Biochemist: The starting design is a nanobody against the HARE-type helix-turn-helix domain of the probable RNA polymerase delta subunit from Bacillus anthracis.

The target: CSMIEVVHSVLGDKRQATTFNELVQEIAQVLGLSQEQVNAKIAQFYTDLNIDGRFINLGENRWGLRSW

The nanobody: QVQLQESGGGLVQAGGSLRLSCTTSGRTEGILALSWFRQAPGEEREFVGAIEVGGRRTDYADSVKGRFTISRDNAKNTFYLQMNSLKTEDTAVYYCAALSRLSRSTYDVSLYWGQGTQVTVSS

Predicted structure:
């Protein structure tokens, strides 16, 4: 399961705007990633989140689903 | 703390080119990615593209892919957005934003924003 698909599921379940740092923490927990693995992927994850049209930045680095 | 300053905005005719600059200062060694966004009046802020600092990988929104290019200067304190084949719908305030690590010992990050530079594309 990719990080971006985990984010989609997490936001779908929460149904509320969630900060980037909170999303990273939840993904790390769901996928069992060490801090080192997260650090290696965080820039690409940030870019993927911005490119994917399903997600919207709601200000102050808070993210949600466009479908909301 | 990271400080960002955009420059290079202005008026350009459709089909033309313009290069924006984003100069970084402060604690720049923690920067993980430099990205560009734009916002037209009455619209939500739109992602344009980003460069990952470590690997120099670039990614772009579909609306600008093939026309816009992000690069970094040799001194590594300035990032560029080269905009070619400009269209009237590219008119917006353009912002650069830096994703920067707060500390080596955590994966806490902050996003730092510049003040924006206006790009106007006329027909």
């Amino acid at each position: 399961c990719s990080m971006i698909e985990v984010v989609h599921s997490v936001l779908g379940d929460k149904r509320q705007a969630t900060t980037f740092n909170e999303l990273v923490q939840e993904i790390a927990q769901v996928l069992g990633l060490s801090q080192e693995q997260v650090n290696a992927k965080i820039a690409q994850f940030y870019t993927d989140l911005n490119i994917d049209g399903r997600f919207i930045n709601l200000g102050e680095n808070r993210w949600g689903l466009r479908s909301w | 703390q990271v400080q960002l300053q955009e420059s290079g905005g202005g008026l350009v005719q459709a089909g033309g080119s313009l290069r924006l600059s984003c100069t970084t200062s402060g604690r720049t060694e923690g920067i993980l990615a430099l990205s560009w966004f734009r916002q037209a009046p009455g619209e939500e802020r739109e992602f344009v593209g980003a460069i990952e600092v470590g690997g120099r990988r670039t990614d772009y929104a579909d609306s600008v892919k093939g026309r816009f290019t992000i690069s970094r200067d040799n001194a590594k304190n300035t990032f560029y957005l080269q905009m070619n084949s400009l269209k009237t719908e590219d008119t917006a305030v353009y912002y650069c934003a830096a994703l920067s690590r707060l500390s080596r010992s955590t994966y806490d990050v902050s996003l730092y924003w510049g003040q924006g530079t206006q790009v106007t594309v006329s027909s």

How does it sit?

Structural biologist: Against a mostly helical surface. Numbering sequentially, with no antibody scheme, its Ser35, Leu99 and Leu111 gather around target Tyr46. Val109 in CDR3 rests on target Phe20 and Ile42, while CDR2 and the framework follow the target helix from Ala43 to Ile51. All structures and binding effects here are computed predictions, not laboratory measurements.

Biochemist: The first mutant combines Arg104→Ser, Thr106→Glu and Tyr107→Thr in CDR3. The arginine and threonine only graze the target, but the tyrosine lies against its Val24, Gln25, Gln35 and Val38. Is the effect on affinity positive, negative or null?

Structural biologist: Essentially null, as predicted, so the starting design remains the incumbent. Thr107 keeps only target Gln35, while nanobody Ser35 and Leu99 gain packing on target Tyr46 and Phe20 respectively, perhaps compensating.

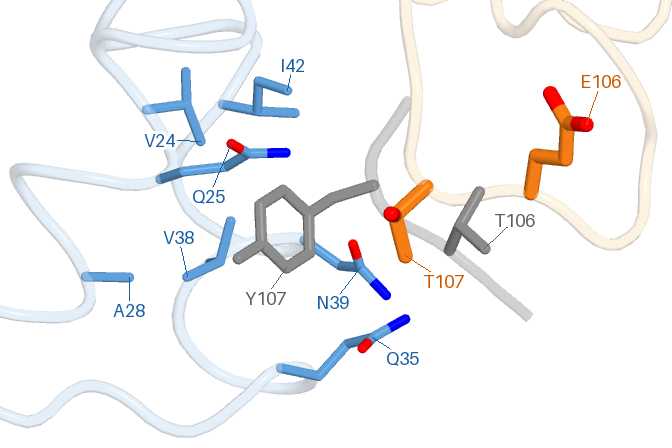
Tyr107→Thr and Thr106→Glu near target Val24, Gln25, Gln35 and Val38, with old side chains gray, new ones orange and target residues blue. In every panel, a dashed line is a polar contact in that particular model; the text counts only contacts that most of the models share.

Biochemist: Arg101 in CDR3 just brushes target Asn39. Any binding benefit from Arg101→Thr?

Structural biologist: No predicted benefit or harm, and the incumbent stays. Thr101 has no lasting contact, though the backbone of nanobody Thr106 gains a hydrogen bond to target Gln35. The arginine apparently contributes little.

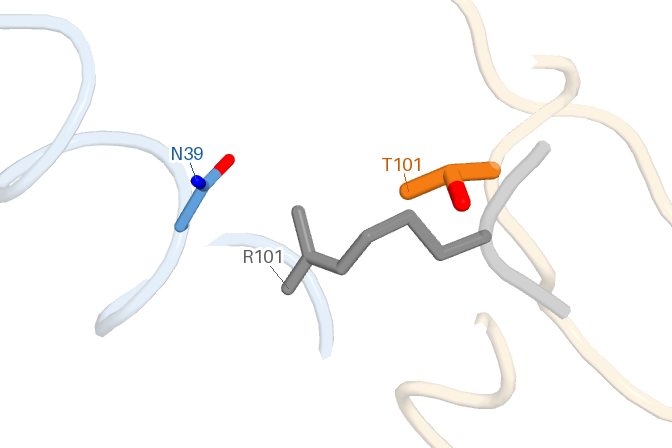
Arg101→Thr beside target Asn39.

Biochemist: Leu111 in CDR3 leans on target Tyr46. Would Leu111→Glu help or hurt?

Structural biologist: It is predicted to help greatly, and this becomes the incumbent. Glu111 still lies against target Tyr46, reaches Asn61, and hydrogen-bonds to Tyr46 and Asn57. Its carboxylate probably satisfies polar groups that leucine cannot.

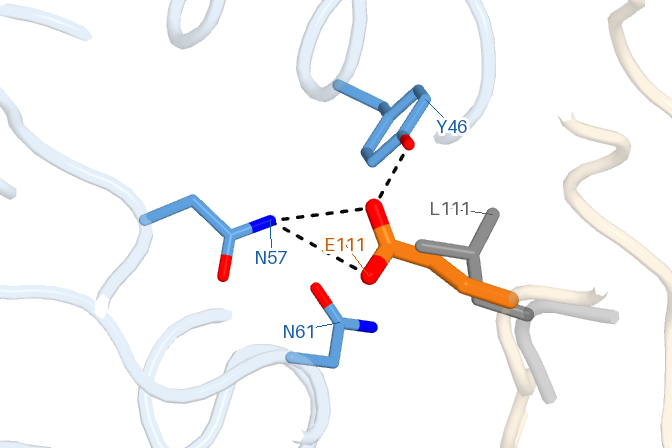
Leu111→Glu among target Tyr46, Asn57 and Asn61.

Biochemist: Leu99 in CDR3 also touches target Tyr46. Which direction does binding move with Leu99→Tyr?

Structural biologist: Sharply downward in the prediction, with no reliable pose to read contacts from. The ring may be too bulky here.

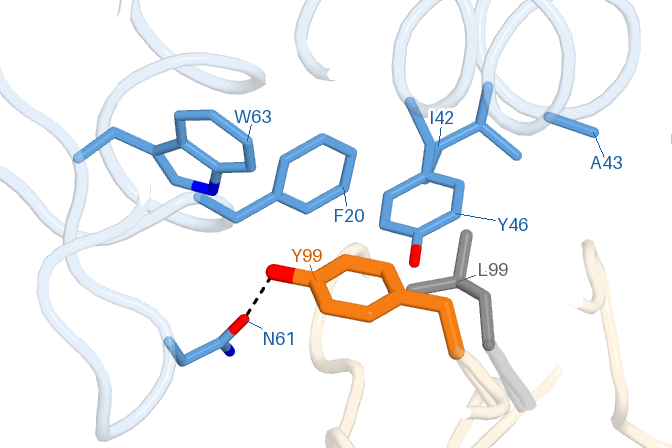
Leu99→Tyr near target Phe20, Ile42 and Tyr46.

Biochemist: Glu52 in CDR2 sits against target Ala43 and Gln44, hydrogen-bonding to the latter's backbone. Up, down or flat after Glu52→Gln?

Structural biologist: Predicted binding is far down, and the nanobody's placement becomes uncertain. The swap removes a charge while keeping the shape, but the contacts don't explain so large a drop.

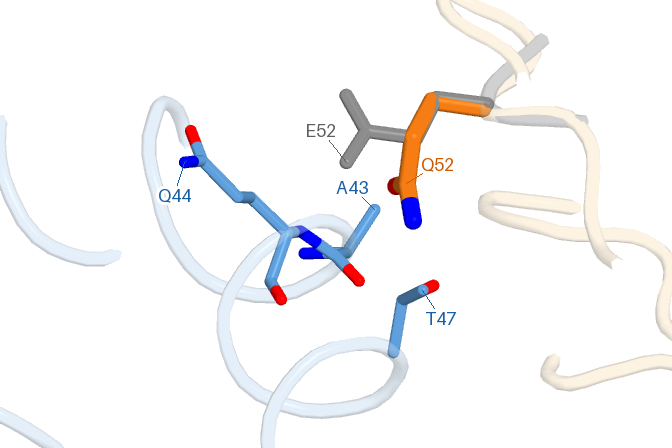
Glu52→Gln, overlaid on the earlier pose, near target Ala43, Gln44 and Thr47.

Biochemist: Nanobody Tyr107 still covers the target patch around Val24 and Gln35. Is Tyr107→Arg positive, negative or null for affinity?

Structural biologist: Strongly negative, as modelled, and no dependable pose emerges. Arginine may suit this partly nonpolar patch poorly in this design, though that needn't mean a ring is required.

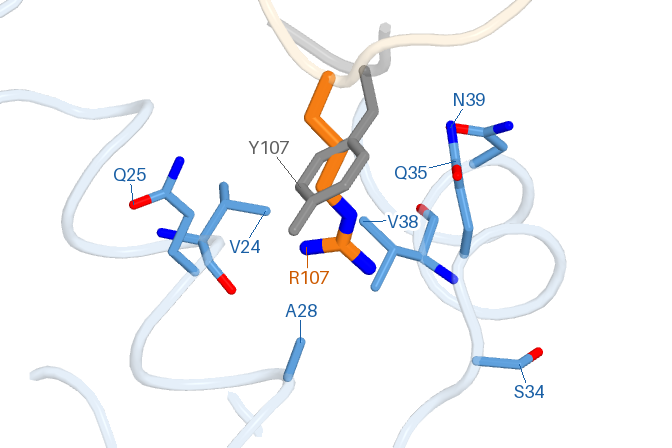
Tyr107→Arg, overlaid on the earlier pose, near target Val24, Gln25, Gln35 and Val38.

Biochemist: Back to Leu99, on target Tyr46. Any benefit from Leu99→Gln?

Structural biologist: None. It's a serious predicted liability, leaving the binding mode unresolved. A polar amide is probably a poor replacement for hydrocarbon beside that ring.

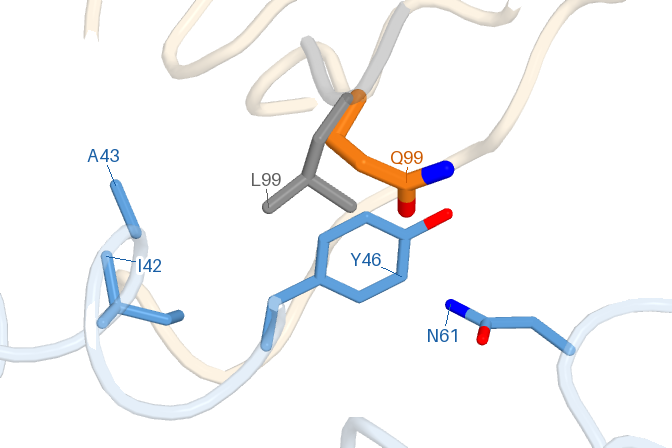
Leu99→Gln, overlaid on the earlier pose, near target Ile42, Ala43 and Tyr46.

Biochemist: Would Leu99→Val, at that same contact, help or hurt?

Structural biologist: Hurt, badly, by the prediction. Val99 touches target Phe20 and Tyr46, but nanobody Glu111 loses target Asn61. With larger, polar and smaller replacements all faring poorly, this spot seems to need leucine's shape as well as its hydrophobicity.

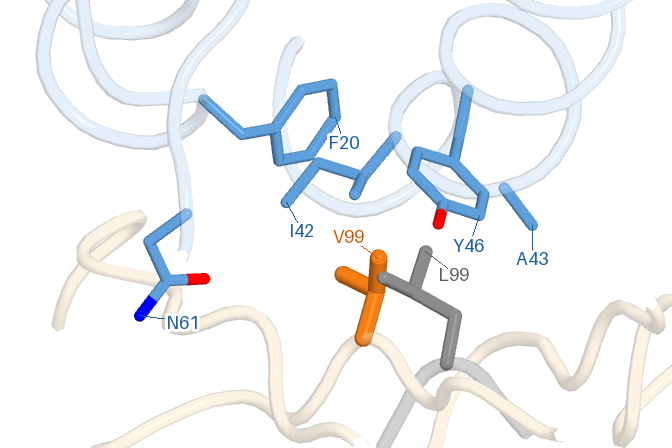
Leu99→Val near target Phe20, Tyr46 and Asn61.

Biochemist: Ala33 in CDR1 scarcely reaches target Ala43. Which way does binding move with Ala33→Leu?

Structural biologist: Upward, as computed, giving a new incumbent. Leu33 nestles against target Ala43 and Tyr46, probably filling space that alanine leaves empty. Nanobody Glu111 gains a hydrogen bond to the backbone of target Asn61, although nanobody Glu52 lets go of target Gln44.

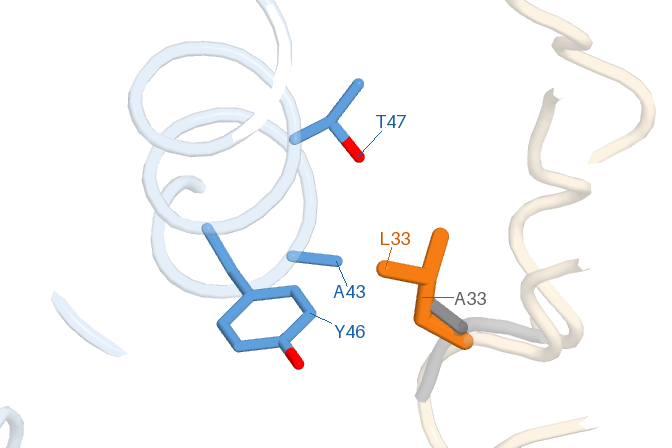
Ala33→Leu beside target Ala43, Tyr46 and Thr47.

Biochemist: Nanobody Arg104 now has no stable target contact. Up, down or flat after Arg104→Tyr?

Structural biologist: Predicted binding is flat, so arginine stays. The tyrosine finds no partner either, presumably because it lies too far away.

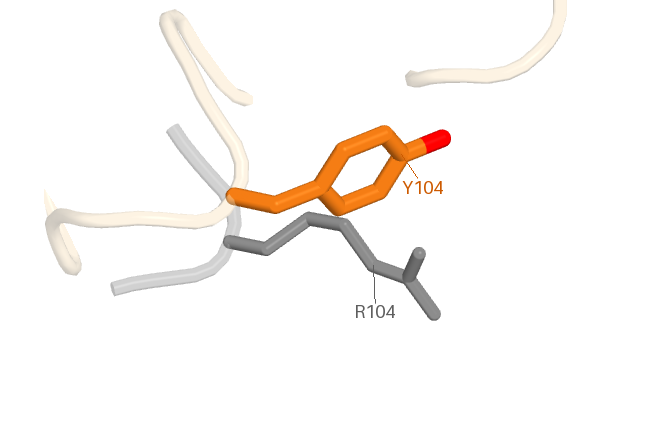
Arg104→Tyr, with no target residue close enough to draw.

Biochemist: Next come Glu52→Gln, Gly55→Asn and Arg101→Tyr together. Glu52 touches target Ala43, Gly55 in CDR2 has no regular partner, and Arg101 grazes target Asn39. Positive, negative or null?

Structural biologist: Positive for predicted affinity, and all three enter the incumbent. Gln52 keeps target Ala43 and hydrogen-bonds to target Gln44, as nanobody Arg57 does again. Asn55 and Tyr101 add no contacts, and nanobody Tyr107 leaves target Val24 and Gln25. The new hydrogen bonds may matter, but no single swap can take the credit. Glu52→Gln alone does badly in the earlier design, so its effect seems to depend on context.

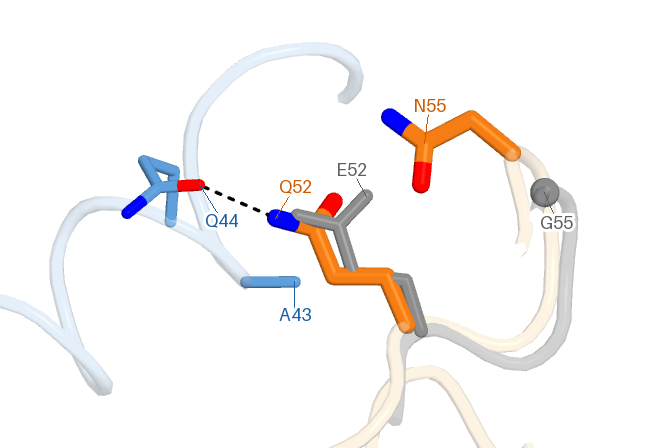
Glu52→Gln and Gly55→Asn with target Ala43 and Gln44.

Biochemist: Leu33 rests on target Ala43 and Tyr46, Tyr101 skims target Asn39, and Glu111 bonds to target Tyr46, Asn57 and Asn61. Any benefit from combining Leu33→Val, Tyr101→Gln and Glu111→Tyr?

Structural biologist: None. Modelled binding is far weaker. Val33 keeps its partners, and Gln101 and the Arg104 backbone even add hydrogen bonds to the target. Tyr111 lies against target Phe20, Tyr46 and Asn61 but makes none of glutamate's hydrogen bonds. That loss is a plausible cause, though the swaps aren't separated.

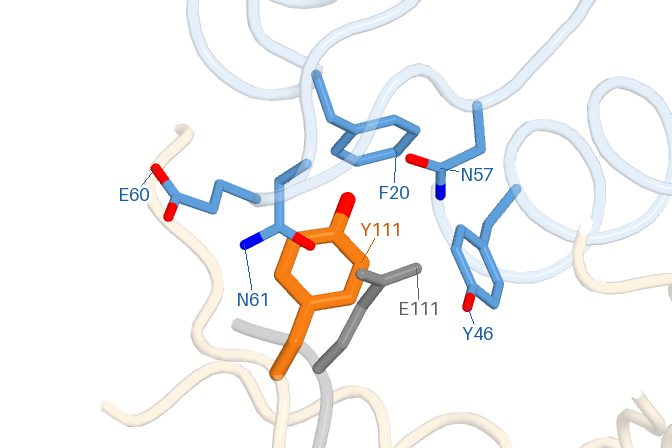
Glu111→Tyr among target Phe20, Tyr46, Asn57 and Asn61.

Biochemist: In CDR3, Tyr101 skims target Asn39, Thr106 has no steady partner, and Asp108 touches target Asn21. Would Tyr101→Phe, Thr106→Gly and Asp108→Glu together help or hurt?

Structural biologist: Neither, really, in the prediction, so the incumbent stands. Phe101 settles on target Asn39 and Ile42, Gly106 makes only glancing contact, and Glu108 keeps target Asn21. Nanobody Leu32 and Tyr107 gain packing too, so more contact doesn't automatically improve a design.

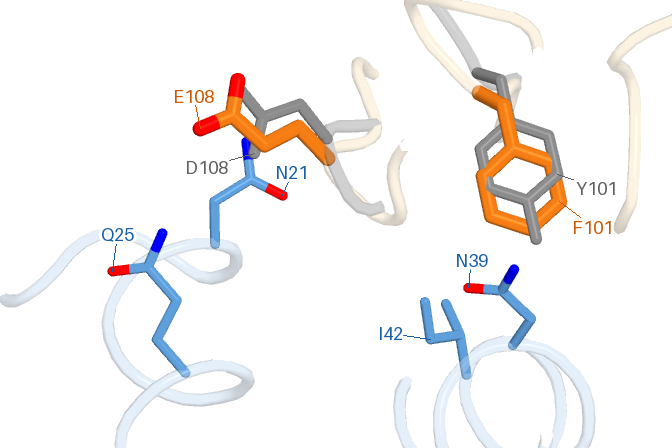
Tyr101→Phe and Asp108→Glu near target Asn21, Asn39 and Ile42.

Biochemist: Val109 sits on target Phe20 and Ile42, and its backbone hydrogen-bonds to target Asn21. Which direction with Val109→Gly?

Structural biologist: Downward for expected binding. Gly109 loses those contacts and merely brushes target Asn61, while nanobody Asp108 comes off target Asn21. Glycine probably removes a hydrophobic anchor and loosens the loop.

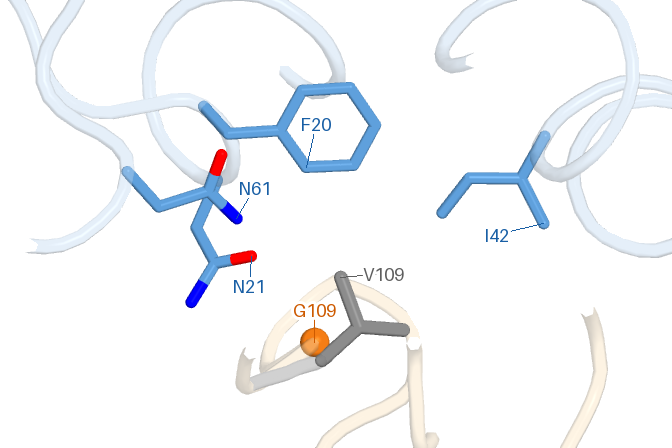
Val109→Gly near target Phe20, Asn21, Ile42 and Asn61.

Biochemist: Its neighbor Ser110 makes no consistent contact. Up, down or flat after Ser110→Asp?

Structural biologist: Flat, as computed, and serine stays. Asp110 hardly reaches target Asn61, so the added charge seems to have little to act on.

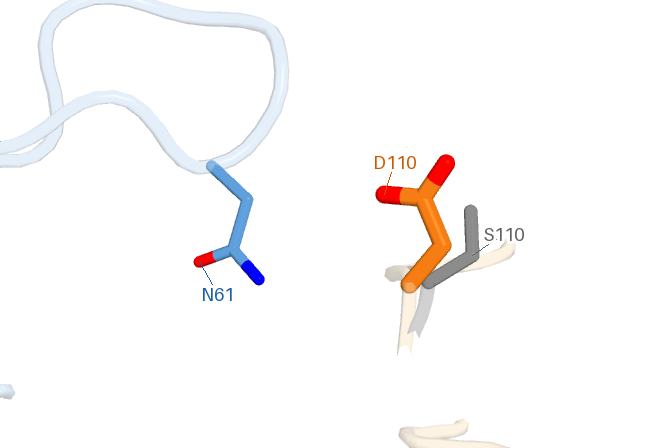
Ser110→Asp beside target Asn61.

Biochemist: Now Tyr101→Thr, Thr106→Pro and Tyr107→Lys. Tyr101 grazes target Asn39, Thr106 is unengaged, and Tyr107 rests on target Gln35. Positive, negative or null?

Structural biologist: About null for predicted affinity, so none is kept. Thr101 and Pro106 hold no contacts, Lys107 keeps target Gln35, and nanobody Gln52 gains packing on target Gln44. Lysine's hydrocarbon stem may stand in for the ring, so charge alone is unlikely to explain the Tyr107→Arg result.

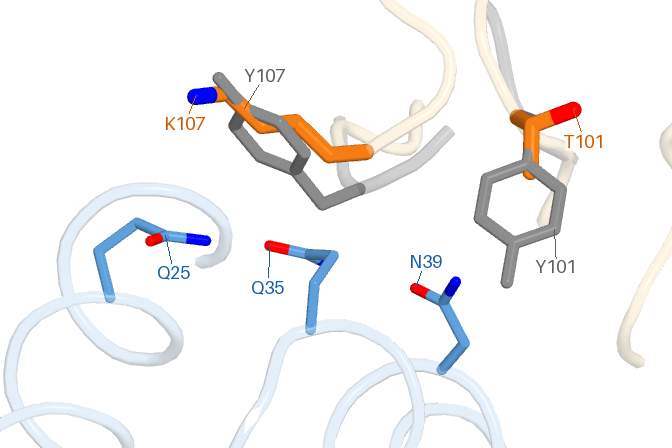
Tyr107→Lys and Tyr101→Thr near target Gln25, Gln35 and Asn39.

Biochemist: Back to Val109, with its side chain on target Phe20 and Ile42 and its backbone bonded to target Asn21. Any benefit from Val109→Pro?

Structural biologist: None. It's a major predicted liability. Pro109 keeps the packing but loses the hydrogen bond, and nanobody Arg57 stops packing against target Gln44. Proline lacks an amide hydrogen and restricts the backbone, which suggests that the main chain matters here alongside the side chain.

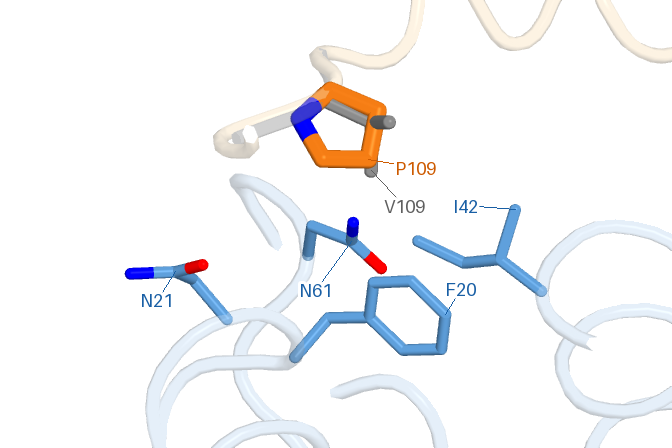
Val109→Pro near target Phe20, Asn21 and Ile42.

Biochemist: Which design is best overall?

Structural biologist: The incumbent carrying Ala33→Leu, Glu52→Gln, Gly55→Asn, Arg101→Tyr and Leu111→Glu. It is predicted to bind far better than the starting design, with a confidently modelled interface.

Its sequence: QVQLQESGGGLVQAGGSLRLSCTTSGRTEGILLLSWFRQAPGEEREFVGAIQVGNRRTDYADSVKGRFTISRDNAKNTFYLQMNSLKTEDTAVYYCAALSYLSRSTYDVSEYWGQGTQVTVSS

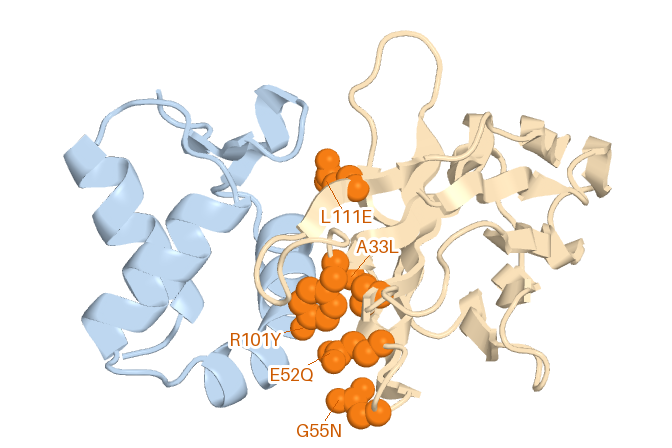
The final complex, with the target pale blue, the nanobody pale orange and side chains that differ from the start as orange spheres.

Biochemist: So what does this target want from a binder?

Structural biologist: The predictions favor surrounding target Tyr46 with leucines at nanobody positions 33 and 99 and a glutamate at 111, which also hydrogen-bonds to target Asn57 and Asn61. At 109 they favor a compact hydrophobic side chain on target Phe20 and Ile42, with a backbone free to bond to target Asn21.

In the best design, nanobody Gln52 and Arg57 hydrogen-bond to target Gln44, though the glutamine is favored only in combination. Framework Phe37 and Phe47 cover target Asn50, and framework Glu44 forms a salt bridge with target Arg66, but no mutant probes those contacts.

Nanobody positions 101, 104, 106 and 110 look tolerant. The predictions argue against tyrosine, glutamine or valine at 99, glycine or proline at 109, arginine at 107, and probably anything that gives up the hydrogen bonds at 111.